# Changing a nanobody against a plasmid stabilization protein

The target is a plasmid stabilization protein from the FCB group of bacteria.

Target sequence: MKTTFNRYFLKDLGKLTSAAVKAEVAGVIIAVEQATSLAAIANLKKLKGYKTAYRIRVGDFRIGLVVENGNVEFVRIANRKDIYKLFP

Starting nanobody, numbered sequentially along the chain: QVQLQESGGGLVQAGGSLRLSCAASGTIISDYNMGWYRQAPGKERELVAGILKDDFTLYADSVKSRFTISRDNAKNTVYLQMNSLKPEDTAVYYCAALPIDTLNFDYWGQGTQVTVSS

Here is the predicted structure of the unmutated complex.
């Protein structure tokens, strides 16, 4: 699927201190880029009450996504307890 | 005071190459996550490429394999090598220095125009 990054995504990614978590996030980005549909994306959940907002679980972290017309925007990354304050 | 100055923009034929430079003063770029962003007329500013403090790199899908971000900490400079340029790459390109903590501002350059003609 076609992917873009929100201007805040690099800043969030830079706050991650674990090399292992960063590698998992890189793997998620590649998997989304290669996916032919949302159904092919592991650990993806649609956010209730939102038309285009999704999240992906990566250990204790969550990646916030906006998906429209087959395009995926990576918006935010945060710890599971903080993501709801930042995304959507 | 932190200043970022982009250079290397200009007019280039489709299929050509340019190298953008972002020289920093008033700070040490090795302490920052650095990014190249672009904004075409009528569009929102988008992340093109990023390089983290630990040299982890990130690229937008539209530029993957064509663009390479790098940094030279000794020269306090970040580069964007742009190969196989397309008319769709036409934009103002901005360098950004992104501090990790929430107490510091993000720092932006004034931008450099890149125009790719067919």
């Amino acid at each position: 699927m076609k992917t873009t990054f929100n201007r805040y995504f690099l800043k969030d990614l830079g706050k991650l201190t674990s090399a292992a978590v960063k590698a998992e996030v890189a793997g998620v980005i590649i998997a989304v880029e290669q996916a032919t549909s949302l159904a092919a994306i592991a650990n993806l959940k649609k956010l209730k009450g939102y038309k285009t907002a999704y999240r992906i679980r990566v250990g204790d972290f969550r990646i916030g996504l906006v998906v429209e017309n087959g395009n995926v925007e990576f918006v935010r990354i945060a710890n599971r307890k903080d993501i709801y304050k930042l995304f959507p | 005071q932190v200043q970022l100055q982009e250079s290397g923009g200009g007019l280039v034929q489709a299929g050509g190459s340019l190298r953008l430079s972002c020289a920093a003063s008033g700070t040490i770029i090795s302490d920052y996550n650095m990014g190249w962003y672009r904004q075409a007329p009528g569009k929102e500013r988008e992340l093109v490429a990023g390089i983290l403090k630990d040299d982890f790199t990130l690229y937008a899908d539209s530029v993957k394999s064509r663009f390479t971000i790098s940094r030279d900490n000794a020269k306090n400079t970040v580069y964007l090598q742009m190969n196989s340029l397309k008319p769709e790459d036409t934009a103002v390109y901005y360098c950004a220095a992104l501090p990790i903590d929430t107490l510091n501002f993000d720092y932006w350059g004034q931008g450099t125009q890149v125009t790719v003609s067919s």

Nothing here was measured, and every statement about binding is inferred from predicted structures.

## 1. F56→V/D106→G

What happens when the binder takes F56→V in CDR2 and D106→G in CDR3? The pair is predicted to be severely damaging, and the mutant cannot be placed reliably on the target. In the parent, the best design so far, F56 lies against target L13, K22 and A26, while D106 forms a salt bridge with target K11. Valine has less reach and glycine has no charge, so either change could be responsible.

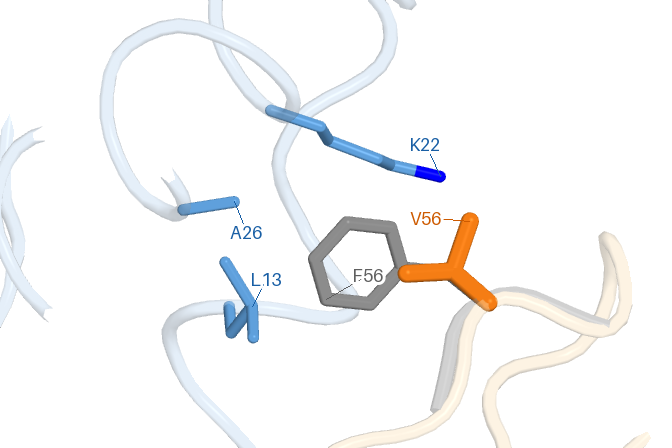
F56→V, with the mutant laid onto the parent's pose, shows the old side chain in gray, the new one in orange and target L13, K22 and A26 in blue. Throughout, dashed lines are the polar contacts of just the one model drawn; only those that persist from model to model count as bonds in the text.

## 2. L52→G/F56→E

How does CDR2 respond to L52→G/F56→E? This mutant is a far poorer predicted binder, with no dependable docking position. The parent's L52 nestles against target L10, L13, G14 and K22, beside F56. Glycine removes that side chain, and glutamate brings a charge to a largely nonpolar patch. Both plausibly weaken the packing, but their effects cannot be separated.

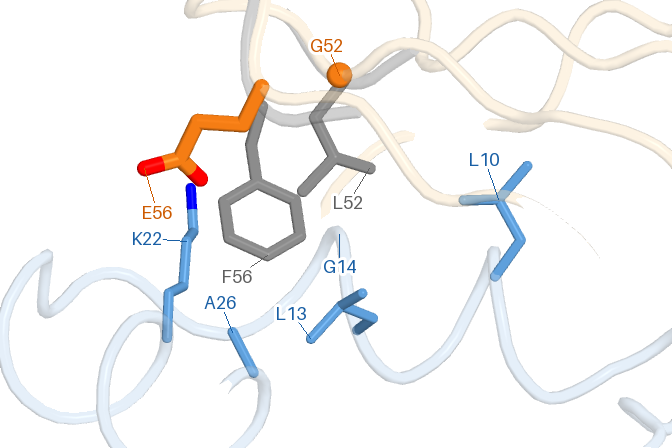
L52→G/F56→E is laid onto the parent's pose beside target L10, L13, G14, K22 and A26.

## 3. N33→L/T102→D

What comes of N33→L in CDR1 with T102→D in CDR3? The changes are predicted to be tolerated, with no clear gain, so the parent stays. N33 and T102 only graze target G14 and K15, respectively. Now L33 rests on target L10, the backbones of D102 and P99 hydrogen-bond to target K11, and D106 gains a salt bridge to target R7. However, framework Y37 lets go of R7 and L52 leaves L10, so gains and losses may cancel.

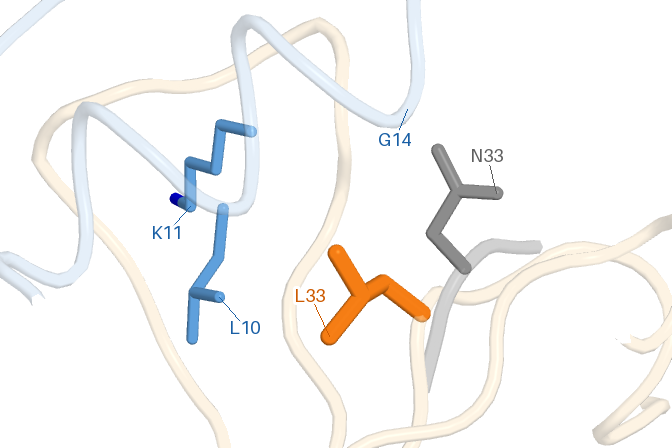
N33→L appears with target L10, K11 and G14.

## 4. P99→I/D106→N

How does the binder fare with P99→I/D106→N, both in CDR3? The combination is computed to be highly unfavorable, and no trustworthy complex emerges. P99 only brushes target K11, but proline restricts the loop's shape. Asparagine keeps roughly the size of D106 without the charge that pairs with K11. A looser loop, the missing salt bridge or both could explain the result.

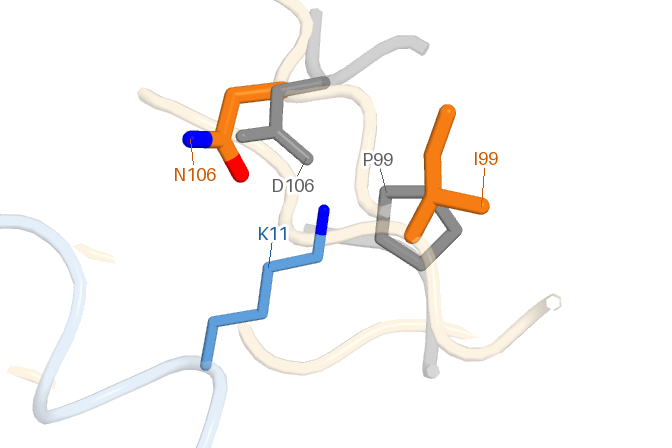
P99→I/D106→N is overlaid on the parent's pose near target K11.

## 5. L52→F

What does L52→F do on its own? It is predicted to be severely damaging, leaving the binder's placement uncertain. Phenylalanine is hydrophobic like leucine, but larger and more rigid. The space among target L10, L13, G14 and K22 probably suits leucine's shape better.

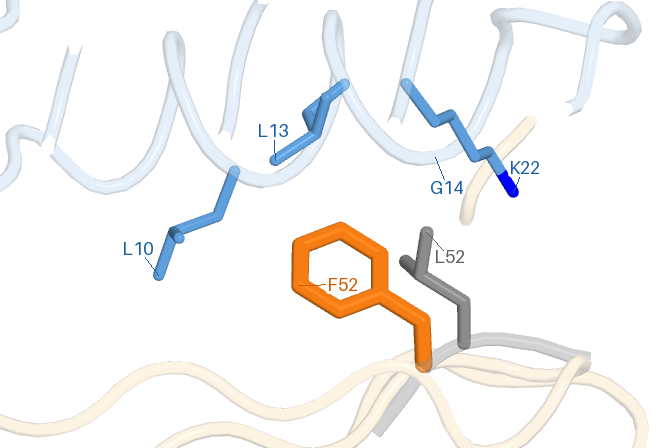
L52→F is shown among target L10, L13, G14 and K22.

## 6. D54→N

What follows from D54→N in CDR2? The change is predicted to be advantageous, and this mutant becomes the parent. D54 forms a salt bridge with target K22. N54 instead hydrogen-bonds to the target backbone at L13, G14 and L16, rests on G14, and bonds to K22 through its own backbone. Its amide can donate hydrogen bonds, which a charged aspartate cannot, and this probably suits the carbonyls exposed where the target helix gives way to a loop.

The neighbors adjust too. Binder N33 bonds to the backbone of target L10, L58 touches L10 and F56 reaches target I29, while Y37 releases R7 and L52 slips off L10.

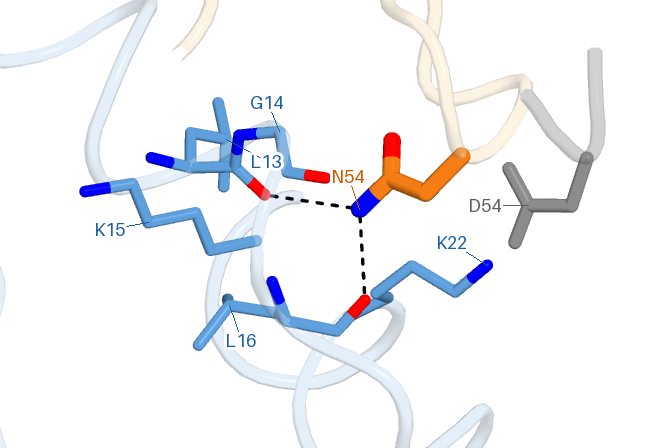
D54→N is drawn with target L13, G14, K15, L16 and K22.

## 7. I100→V

How does I100→V in CDR3 affect the new parent? It is predicted to be tolerated, though it brings no advance and is not kept. I100 leans on target K15, whereas the shorter valine only skims K11 and K15. That packing seems to contribute little.

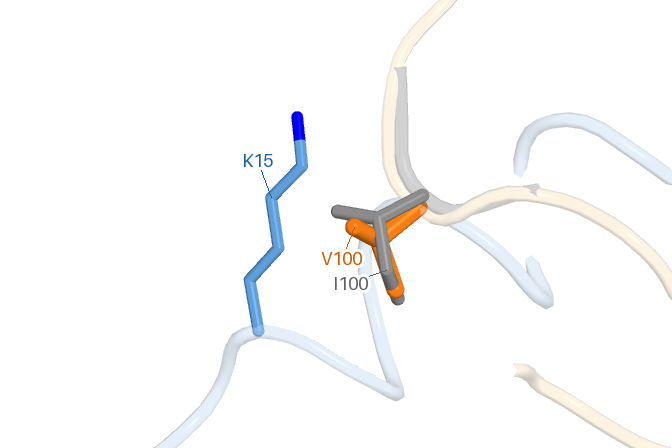
I100→V is shown beside target K15.

## 8. T102→S

What about T102→S, further along CDR3? The change is computed to be neutral, and the parent is retained. T102 sits against target Y8 in this parent. Serine, lacking the methyl group, loses that contact and just grazes target K11, which suggests that the Y8 contact is dispensable.

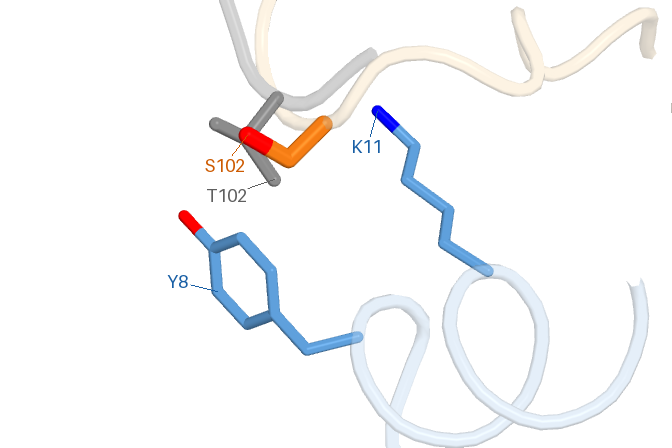
T102→S appears with target Y8 and K11.

## 9. N54→F/I100→D

Where does N54→F/I100→D lead? The pair is predicted to be tolerated, about level with the parent, which stays. The binder docks differently, however. N54's hydrogen bonds are gone and F54 lies on target L10 and K11, while position 100 moves from target K15 to a faint contact with F5. This result reflects another arrangement, so it does not show that phenylalanine fits asparagine's site.

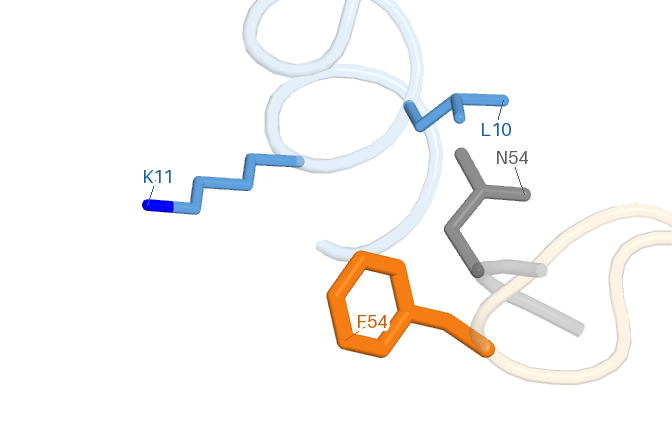
N54→F is shown with target L10 and K11, with the old binder laid onto the new pose.

## 10. N54→D/I100→V

What is the effect of N54→D/I100→V? The mutant is a much poorer predicted binder. D54 regains the salt bridge with target K22 but gives up the hydrogen bonds to the target backbone, and V100 hardly reaches K15. Binder Y37 returns to target R7 and L58 meets F9, while N33 and L58 lose L10 and F56 loses I29. Since I100→V alone is tolerated, the aspartate is the likely cause.

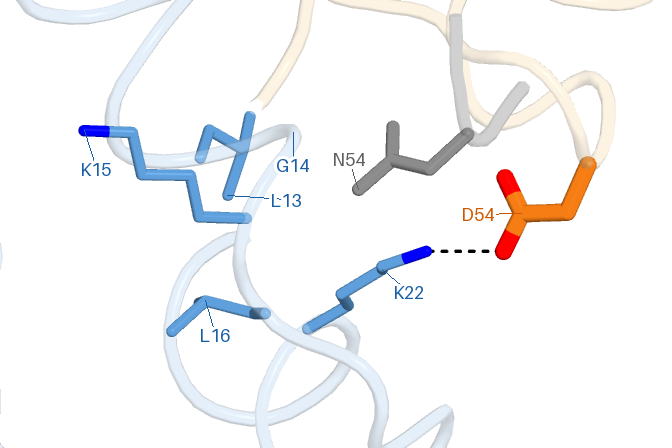
N54→D is drawn with target L13, G14, K15, L16 and K22.

## 11. L52→Y

What does the model make of L52→Y? It is computed to be highly unfavorable, with no reliable binding geometry. The parent's L52 fits against target L13 and G14. Glycine's lack of a side chain lets the binder approach this helix closely, and a tyrosine ring with its hydroxyl probably needs more room than is available.

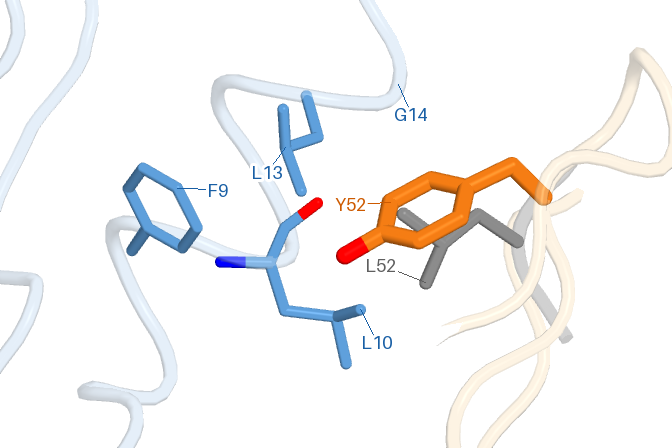
L52→Y appears near target F9, L10, L13 and G14.

## 12. F56→W/D106→N

How does F56→W/D106→N turn out? Together the changes are predicted to be severely damaging, and the docking becomes uncertain. In this parent F56 covers target L13, K22, V25, A26 and I29, and D106 rests on target R7 and forms salt bridges with R7 and K11. Tryptophan may crowd the first site and asparagine removes the charge at the second, but neither is tested alone.

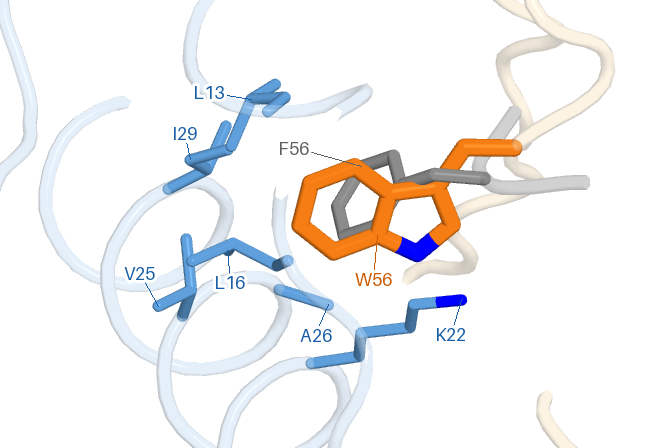
F56→W is shown with target L13, L16, K22, V25, A26 and I29.

## 13. L52→F

What does L52→F do in the parent that carries N54? The mutant is a poorer predicted binder, although this time it has a defined pose. F52 keeps leucine's contacts with target L13 and G14 and adds L10. Meanwhile, binder N33 loses its hydrogen bond to the L10 backbone, L58 loses L10, and framework L47 loses target F5. The ring seems to make room at its neighbors' expense.

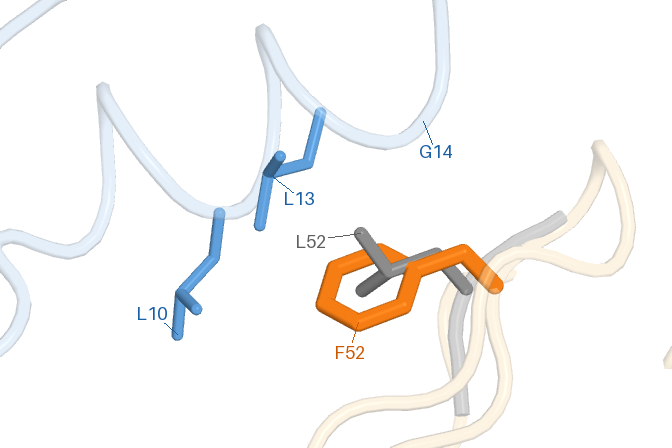
L52→F is drawn against target L10, L13 and G14.

## 14. L52→V/N104→S

What results from L52→V with N104→S in CDR3? The pair is computed to be very unfavorable, and no credible pose is found. Valine may be too short to fill leucine's place against target L13 and G14. N104 only skirts target K11, making position 52 the likelier cause, though the serine could contribute.

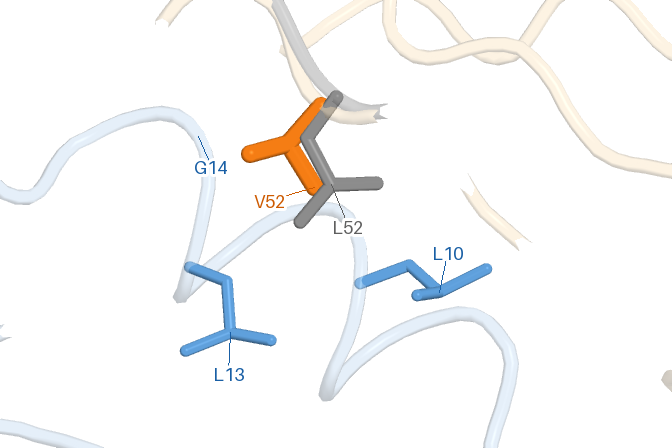
L52→V is shown beside target L10, L13 and G14.

## 15. Y32→N/N54→D

How does the binder respond to Y32→N in CDR1 alongside N54→D? This is a far poorer predicted binder. Position 32 has no lasting target contact with either residue, while D54 again trades the backbone hydrogen bonds for a salt bridge with target K22. Binder N33 shifts its bond from the L10 backbone to that of G14, and Y37 regains R7, but L52 loses G14 and F56 loses K22. The decline echoes mutant 10, although an indirect effect of Y32→N remains possible.

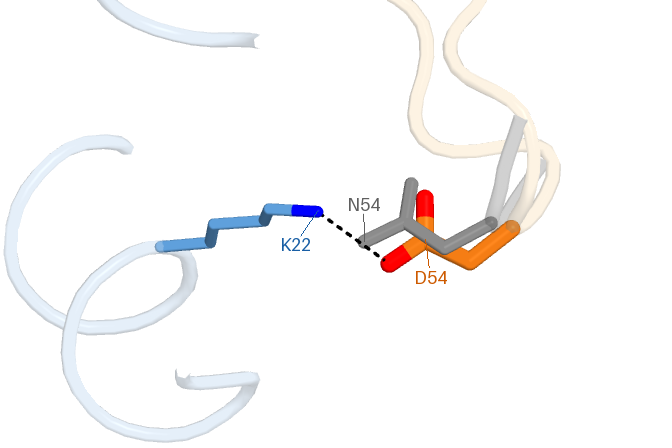
N54→D appears with target K22, with the old binder laid onto the new pose.

## 16. D106→H

What happens with D106→H alone? It is predicted to be strongly damaging, and the binder adopts a different pose. The salt bridges with target R7 and K11 disappear, and H106 lies against target K2 instead. Histidine is bulkier and lacks the negative charge, supporting the inference that aspartate helps anchor CDR3 on this basic stretch of helix.

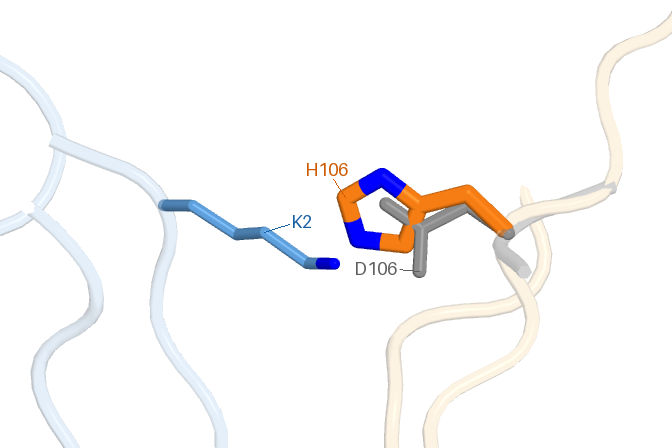
D106→H is shown with target K2, with the old binder laid onto the new pose.

## 17. I28→T/T57→I

What comes of I28→T in CDR1 with T57→I in CDR2? The pair is computed to be favorable, and both changes are kept. Neither position touches the target consistently, before or after. Elsewhere, binder L52 regains target L10 and framework D61 settles against target E33, while N33 and L58 lose their L10 contacts. These shifts do not clearly explain the gain, and neither change can be credited alone.

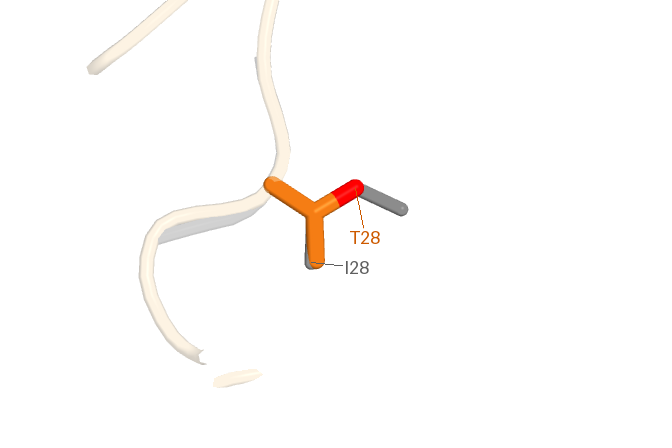
I28→T is shown with no target residue close enough to draw.

## What the predictions favor against this target

The best design overall is mutant 17, which carries I28→T/D54→N/T57→I. It is a far better predicted binder than the starting nanobody, and its interface is modelled with confidence.

Final sequence: QVQLQESGGGLVQAGGSLRLSCAASGTTISDYNMGWYRQAPGKERELVAGILKNDFILYADSVKSRFTISRDNAKNTVYLQMNSLKPEDTAVYYCAALPIDTLNFDYWGQGTQVTVSS

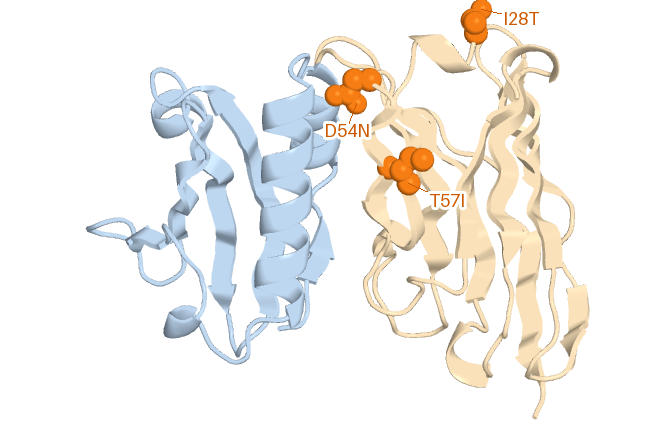
The whole final complex shows the target in pale blue, the binder in pale orange and the side chains that differ from the start as orange spheres.

The predictions favor well-fitted hydrophobic side chains over the target's nonpolar surface. Binder L47, L58 and L98 cover target F5 and L10 between them, L52 meets L10, L13 and G14, and F56 spans L13, K22, V25, A26 and I29. Leucine is the preferred residue at 52: aromatic rings fare worse alone, and smaller residues fare worse in pairs of changes. Phenylalanine is the safest choice at 56, though its replacements all come with a second change.

At the edges, the predictions favor asparagine at binder position 54, bonding to the target backbone at L13, G14 and L16, and aspartate at 106, facing target R7 and K11. Framework K64 also pairs with target E33, although the like-charged D61 lies close by and neither is varied. Binder positions 100 and 102 accept slightly smaller side chains.

The changes to avoid are resizing L52, removing the charge at 106, and returning to aspartate at 54, where a salt bridge to target K22 is predicted to be worth less than asparagine's hydrogen bonds.